Interviewer: This site mixes oily side chains with amides and charges, so a binder must cover the former while replacing the water around the latter. The target is a bacterial AraC/XylS-type helix-turn-helix protein: MNISMTHLDLLENKQDIPILALGIQKEILYRILMGEQGHRLRHIVSIGSTSYRISQSIEWLKKNFNHSFSIHALAEQVNMSASSFHQHFKTMTSTTPLQFQKQLRLQEARRLMFEERLDAATASFQVGYESPSQFNREYARLFGLPPLQDISKLHDLSNI

The starting nanobody, numbered sequentially, is: QVQLQESGGGTVQPGGSLKLSCSAAPEFDFSKYNFGWFRQAPGQEREFVAGIRWNGGSTYYADSVKGRFTISRDNAMNAVYLQMNSVKAEDTAVYYCAALPPPLSVKRFKSPVYWGQGTQVTVSS

Co-folded model of the target and the binder:
Amino acid sequence: MNISMTHLDLLENKQDIPILALGIQKEILYRILMGEQGHRLRHIVSIGSTSYRISQSIEWLKKNFNHSFSIHALAEQVNMSASSFHQHFKTMTSTTPLQFQKQLRLQEARRLMFEERLDAATASFQVGYESPSQFNREYARLFGLPPLQDISKLHDLSNI
Amino acid sequence: QVQLQESGGGTVQPGGSLKLSCSAAPEFDFSKYNFGWFRQAPGQEREFVAGIRWNGGSTYYADSVKGRFTISRDNAMNAVYLQMNSVKAEDTAVYYCAALPPPLSVKRFKSPVYWGQGTQVTVSS
């Protein structure tokens, strides 16, 4: 097994990415880390720029996705109006703050179930969902399969 | 060695009520953990019943118990509770309390899940 799936070694082994379909959660954790594409931000050290402020909000979301949040509060935290925040967040990330949080929650739940063997209800709870029904629907919408079927498929692909 | 202790189990009639408690020694800081109640009936795998989060205390319930069970916590008393109302025969199981580290608050040093010893709940007429 290579080093931790939270590390970015998958890009250095590009030919292995399709074969490592079982590493879908690692690829998605890598995309979660894309808010750390720091060459744009390091360009940079333009403290107070819109891109920097959006990056700060992405870092906050990555650390706090299991909590509910207010769009207005998050925008205020980075010194932006709610409308400007939403607009620039979408420009930079191609999604909304709430959809971004949903993706973070679902990717972490998938990791918890696959890597740490948590059942679906426990994983759903840990990442901040309020009901199992909502979790199952949103999981299937994002990953194409219900949680148990998806994890079973990933284990089959991993040659367990 | 940190141990969680469940209490309050016993026999209850269908439609009745029972309150489970989960406690630990004072040095265990309840405020840093999510808590869950789990149950295991004979021949079944352990299943999640209800959870309560460390920050703000938001709750989560399995569909089979929603509306009937209520989880609560008292960080000052280092205790977590499961109020079981309108119990049914299928609620018969050993109930376990577990302290779960919140995701992403675990640094490079993973905190383990801490489990209690379990308390039997039997619903019978």

Designer: Every structure and outcome here is a model's prediction, untested by experiment. Substitutions are in the nanobody, and the residues they touch are the target's. The template is the best design so far.

Interviewer: Take tyrosine 60 to isoleucine, leucine 100 to isoleucine and leucine 104 to histidine. Tyr60, in CDR2, hydrogen-bonds to Ser124 and lies against Phe125 and Tyr129 through Pro132. In CDR3, Leu100 meets Phe125 and Gln126, and Leu104 grazes Phe65. Worth keeping?

Designer: No, predicted binding declines sharply, with no reliable pose. Losing both ring and hydroxyl at 60 is a plausible cause.

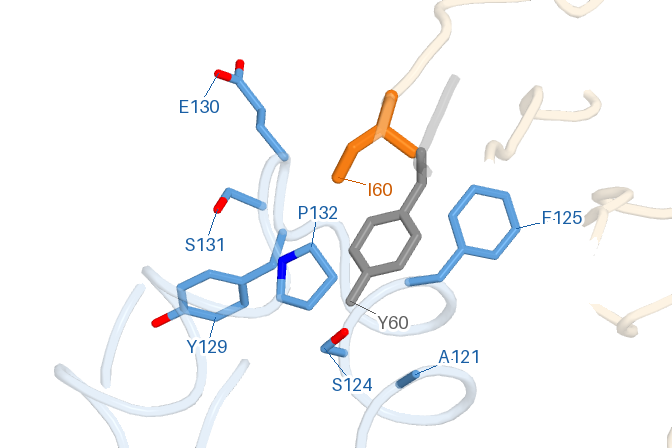
Tyrosine 60 to isoleucine near target Ser124, Phe125 and Pro132, with the old side chain gray, the new orange and the target blue. Throughout, dashed lines are the polar contacts of just the one model drawn; only those that persist from model to model count as bonds in the text.

Interviewer: Any penalty from tyrosine 60 to phenylalanine with proline 102 to leucine? Tyr60 bonds to Ser124, and Pro102 brushes Gln126.

Designer: A large predicted penalty, and the pose is uncertain. Phenylalanine lacks the hydroxyl for that bond, though replacing the proline could also matter.

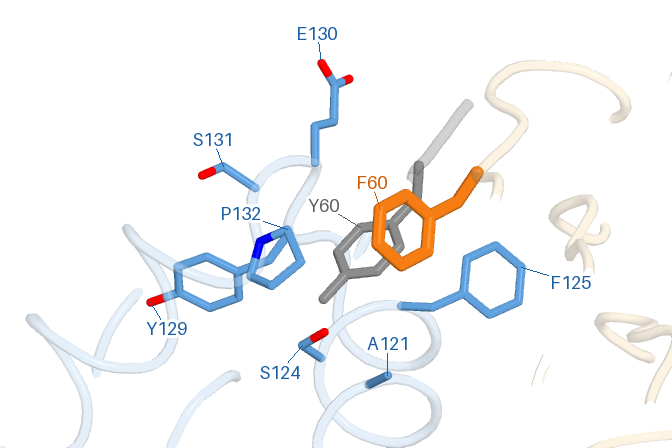
Tyrosine 60 to phenylalanine near target Ser124 and Phe125.

Interviewer: Up, down or flat for asparagine 55 to leucine, leucine 100 to methionine and proline 102 to isoleucine? CDR2's Asn55 hydrogen-bonds to His67, while the others lie by Gln126.

Designer: Far down in the model, without a convincing complex. Leucine's side chain cannot hydrogen-bond, but the three effects are inseparable.

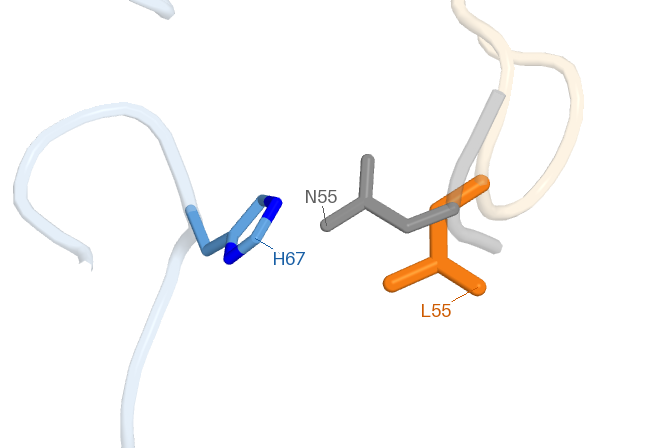
Asparagine 55 to leucine near target His67.

Interviewer: Would you keep proline 101 to valine, proline 102 to glycine and arginine 108 to asparagine? Pro101's backbone bonds to Gln126, Pro102 grazes it, and Arg108 has no stable contact.

Designer: No, expected binding collapses and the placement is unreliable. Prolines restrict the backbone, so removing two may loosen CDR3.

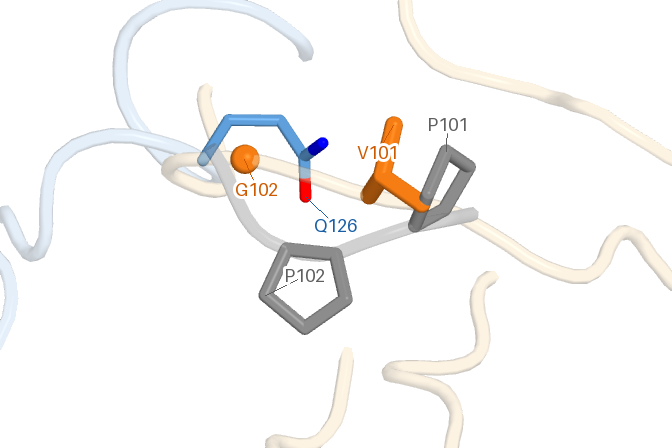
Proline 101 to valine and proline 102 to glycine, overlaid on the earlier pose near target Gln126.

Interviewer: Any cost to proline 103 to arginine with serine 111 to threonine? Pro103 rests on Asn66 and Gln126, while Ser111 has no lasting partner.

Designer: None; it's a predicted bonus, and this becomes the template. Neither new residue holds a contact, but Pro102's backbone now bonds to Asn66, and Leu104 reaches Gln126 and Val127. The loop probably resettles.

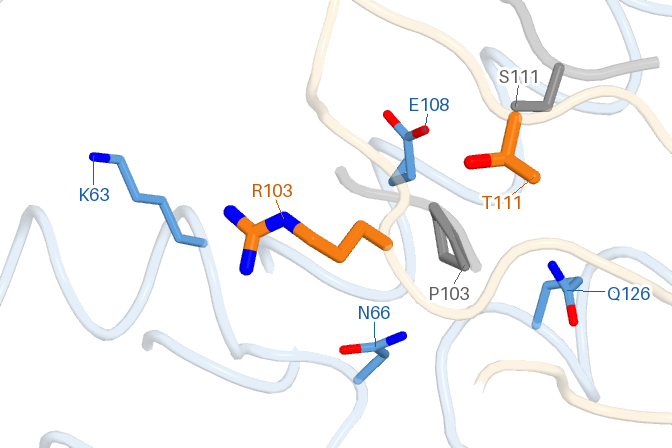
Proline 103 to arginine and serine 111 to threonine, with target Asn66 and Gln126.

Interviewer: Which way for asparagine 55 to aspartate, proline 101 to aspartate and leucine 104 to serine? Asn55 now only skims His67, Pro101 bonds to Gln126, and Leu104 covers Phe65, Asn66, Gln126 and Val127.

Designer: Steeply down, by prediction, with no dependable pose. Serine offers little nonpolar surface, and the added charges may be costly to bury.

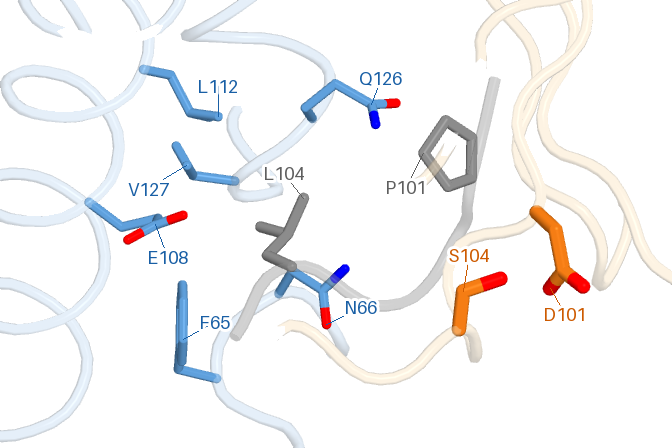
Leucine 104 to serine and proline 101 to aspartate, overlaid on the earlier pose near target Phe65 and Gln126.

Interviewer: Are asparagine 34 to lysine, tyrosine 60 to aspartate and arginine 103 to tyrosine worth adopting? CDR1's Asn34 touches Phe125 and bonds to Gln126, Tyr60 covers its broad patch, and Arg103 is unengaged.

Designer: No, computed binding falls badly and no clear pose emerges. Two new charges beside Phe125's ring are probably unwelcome.

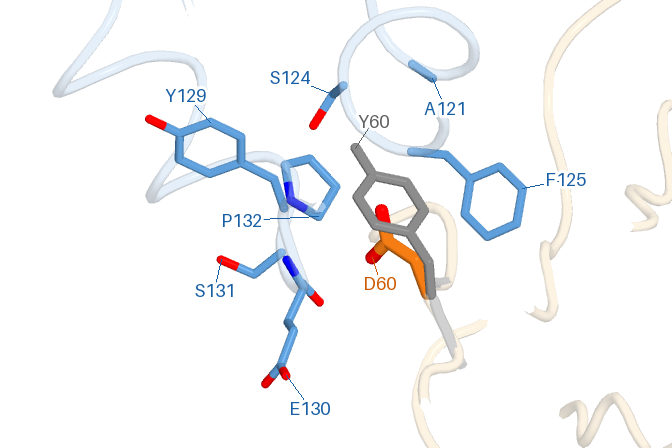
Tyrosine 60 to aspartate, overlaid on the earlier pose near target Phe125 and Glu130.

Interviewer: Is there a penalty for leucine 100 to alanine and leucine 104 to valine? They rest on Phe125 and Phe65 respectively, and share Gln126.

Designer: A heavy one in the model, which cannot place the nanobody reliably. Both stay hydrophobic but shrink, perhaps leaving gaps.

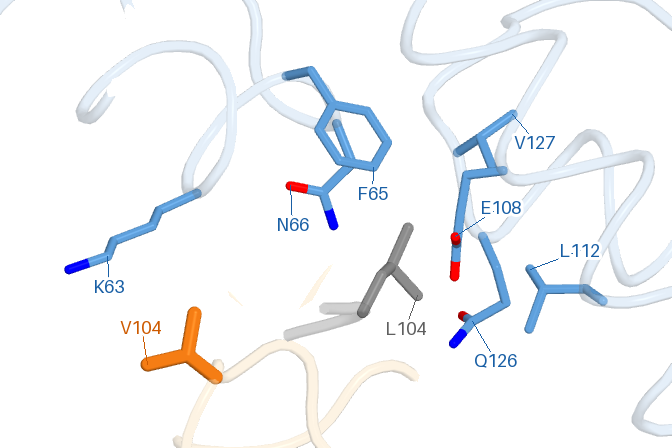
Leucine 104 to valine, overlaid on the earlier pose near target Phe65 and Val127.

Interviewer: Up, down or flat with phenylalanine 35 to tyrosine, asparagine 55 to serine and leucine 104 to tyrosine? Phe35 grazes Phe125, Asn55 grazes His67, and Leu104 sits against Phe65 and Val127.

Designer: Predicted far down, with the pose unresolved. Larger side chains might crowd the interface, but the contacts identify no culprit.

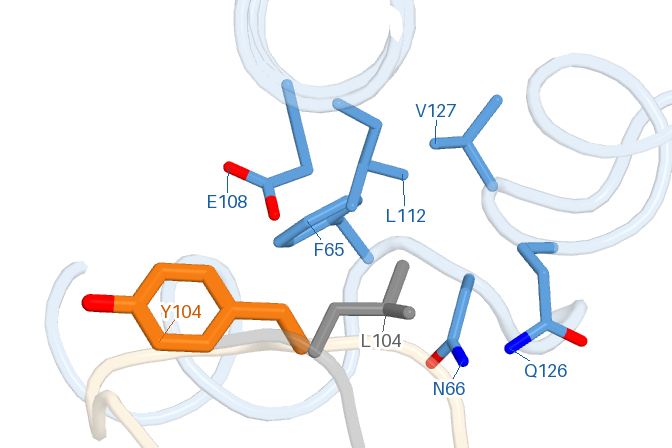
Leucine 104 to tyrosine, overlaid on the earlier pose near target Phe65 and Val127.

Interviewer: Would you retain asparagine 34 to aspartate, arginine 53 to tyrosine and arginine 103 to leucine? Asn34 bonds to Gln126, CDR2's Arg53 bonds to the backbone of Phe125 and Tyr129, and Arg103 is free.

Designer: No, modelled binding drops greatly, leaving no trustworthy pose. Arginine can donate hydrogen bonds to several backbone carbonyls, which tyrosine probably cannot match.

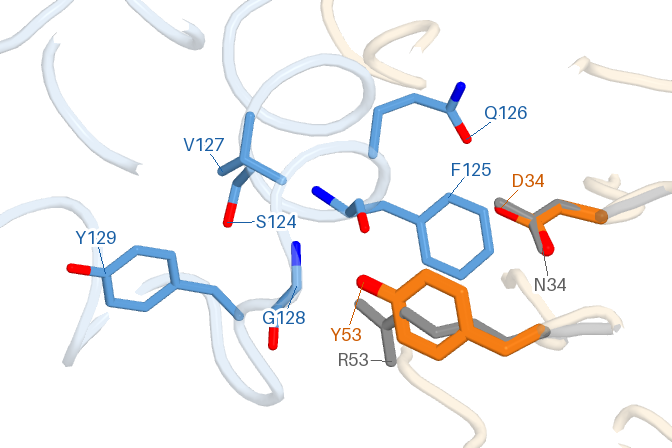
Arginine 53 to tyrosine and asparagine 34 to aspartate, overlaid on the earlier pose near target Phe125, Gln126 and Tyr129.

Interviewer: Any price for asparagine 55 to aspartate with tyrosine 60 to arginine? Asn55 skims His67, and Tyr60 spans Ser124 to Pro132.

Designer: A steep predicted one, with no settled pose. Despite nearby Glu130, the patch seems to prefer a hydroxyl-bearing ring, although position 60 never changes alone.

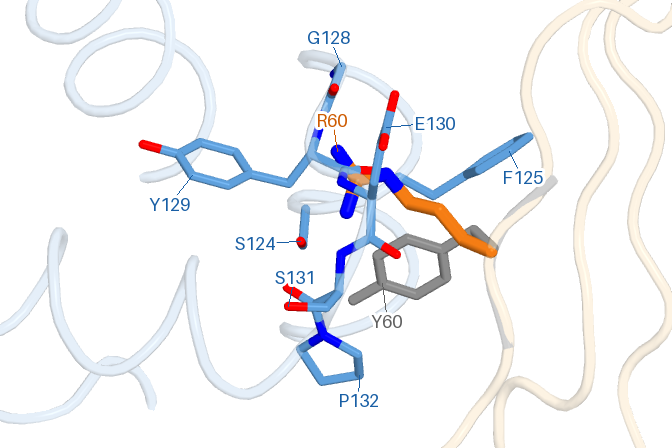
Tyrosine 60 to arginine, overlaid on the earlier pose near target Ser124 and Glu130.

Interviewer: Which direction for leucine 104 to glycine and serine 105 to lysine? Leu104 covers Phe65 and Val127, and Ser105 brushes Lys62.

Designer: Far down in the prediction, and the placement is doubtful. Glycine gives up side-chain packing and adds flexibility, either of which could hurt.

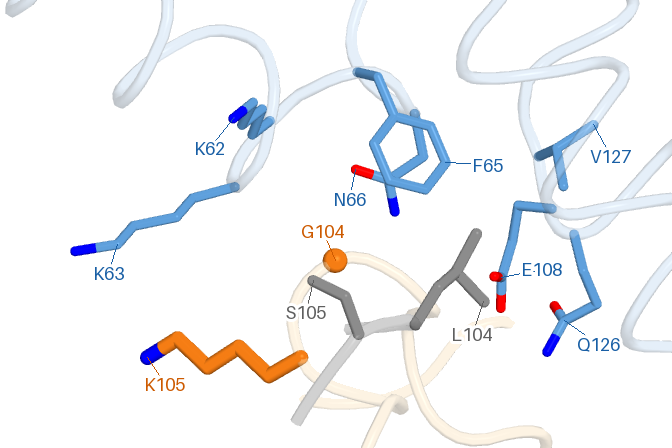
Leucine 104 to glycine and serine 105 to lysine near target Lys62 and Phe65.

Interviewer: Would you adopt proline 102 to tyrosine, valine 106 to glycine and lysine 107 to glycine? Pro102's backbone bonds to Asn66, and the others lack stable contacts.

Designer: Yes, predicted binding improves, making this the template. Tyr102 keeps the bond, and Gly107 grazes Lys62, Phe65 and Glu108. Leu104 trades Gln126 and Val127 for Lys63, nanobody Arg108 meets target Glu108, and framework Phe48 gains a backbone bond to Asp119. The glycines may let the loop turn closer.

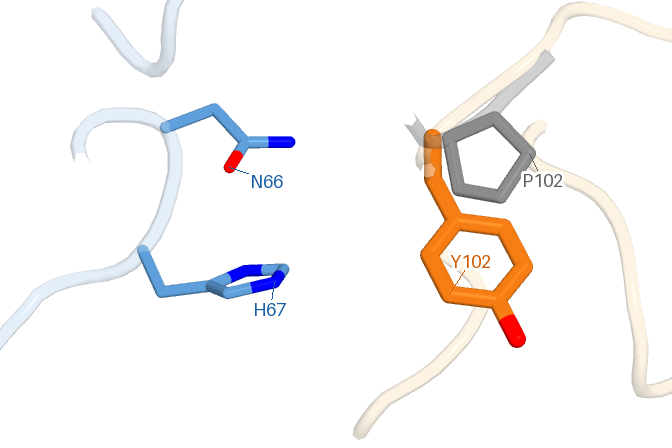
Proline 102 to tyrosine near target Asn66 and His67.

Interviewer: Any penalty from proline 101 to aspartate, leucine 104 to arginine and glycine 107 to serine? Pro101 bonds to Gln126, Leu104 meets Lys63, Phe65 and Asn66, and Gly107 has those light contacts.

Designer: Yes, a predicted penalty. Arg104 forms a salt bridge with target Glu108, but Asp101 merely grazes Gln126 and Ser107 disengages. Phe48's bond and Arg108's packing also go, apparently outweighing the bridge.

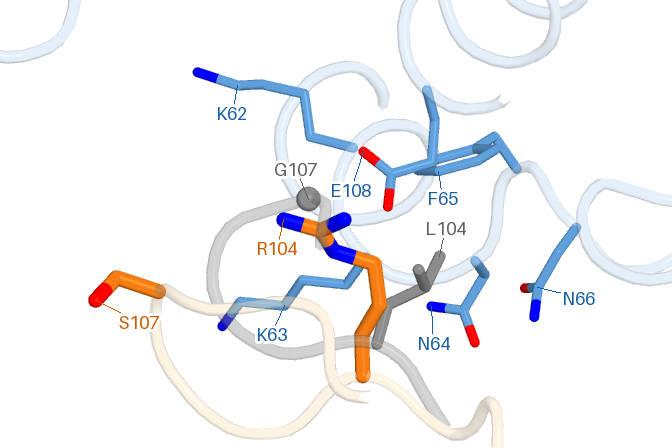
Leucine 104 to arginine and glycine 107 to serine near target Phe65 and Glu108.

Interviewer: Up, down or flat for proline 101 to glycine, leucine 104 to proline and phenylalanine 109 to glycine? Pro101 and Leu104 sit as before. Phe109 lies against Asn66, Leu112, Gln126 and Glu108, with a backbone bond to the last.

Designer: Down, as modelled. Gly101 keeps its bond, but Pro104 only brushes Lys63, and Gly109 only Glu116. Nanobody Thr111 gains a backbone bond, while Phe48 and Tyr102 each lose one. The missing ring is a likely cause.

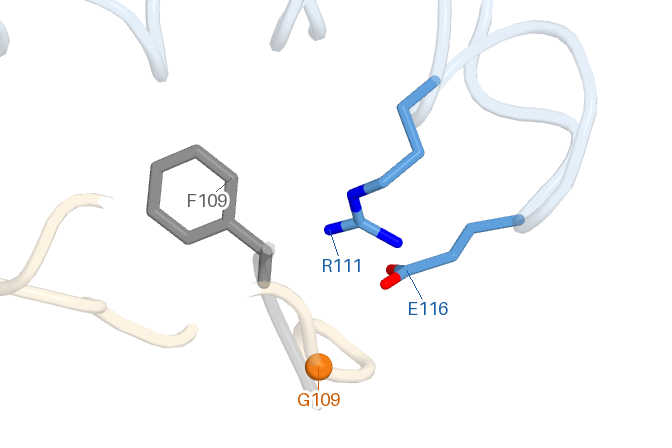
Phenylalanine 109 to glycine near target Arg111 and Glu116, with the old binder overlaid on the new pose.

Interviewer: Are glycine 56 to aspartate, leucine 104 to proline and serine 105 to arginine worth keeping? Of these, only Leu104 holds contacts, with Lys63, Phe65 and Asn66.

Designer: Yes, expected binding improves, and we have a new template. Pro104 rests on Lys63 and Phe65, while Asp56 and Arg105 stay unengaged. Tyr102 adds packing and a backbone bond at His67, which nanobody Trp54 leaves. Tyr60 gains Ala121, and Phe48 loses its Asp119 bond. Proline may brace the loop, but it also appears in the previous step, so its benefit is unproven.

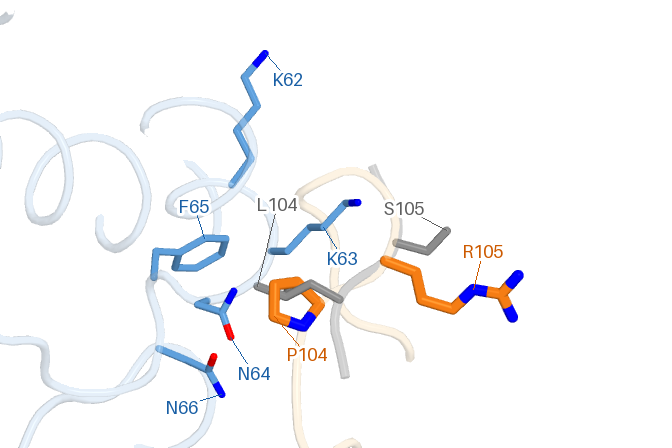
Leucine 104 to proline and serine 105 to arginine near target Lys63 and Phe65.

Interviewer: Which design is best overall?

Designer: That one, predicted to bind far better than the start, with moderate confidence in its interface: QVQLQESGGGTVQPGGSLKLSCSAAPEFDFSKYNFGWFRQAPGQEREFVAGIRWNDGSTYYADSVKGRFTISRDNAMNAVYLQMNSVKAEDTAVYYCAALPYRPRGGRFKTPVYWGQGTQVTVSS

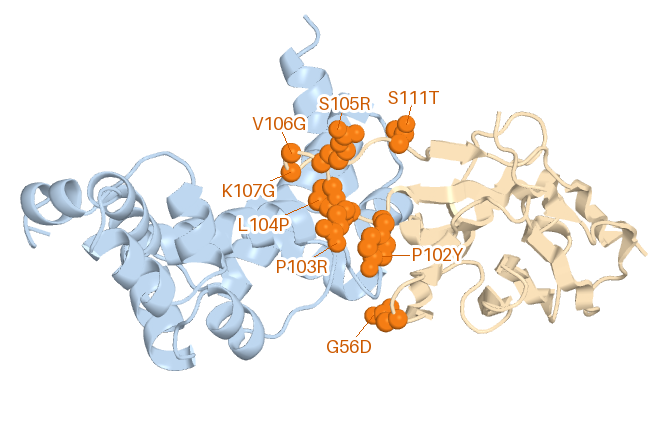
The final complex, target pale blue and binder pale orange, with side chains that differ from the start as orange spheres.

Interviewer: What does this target want from a binder?

Designer: The predictions favor surrounding target Phe125 with the nanobody's Asn34, Phe48, Arg53, Tyr60 and Leu100. Position 60 suits a ring with a hydroxyl for Ser124, position 53 a donor for the target's backbone, and position 100 leucine's nonpolar bulk.

In CDR3, they favor an aromatic ring at 109 against Phe65, Leu112 and Val127, backbone bonds from 102 to Asn66 and His67, and leucine or, in the right context, proline at 104. Since substitutions always come in groups, these preferences are inferences. The models argue against adding charges beside Phe125, replacing Pro101, or trading broad packing for one salt bridge.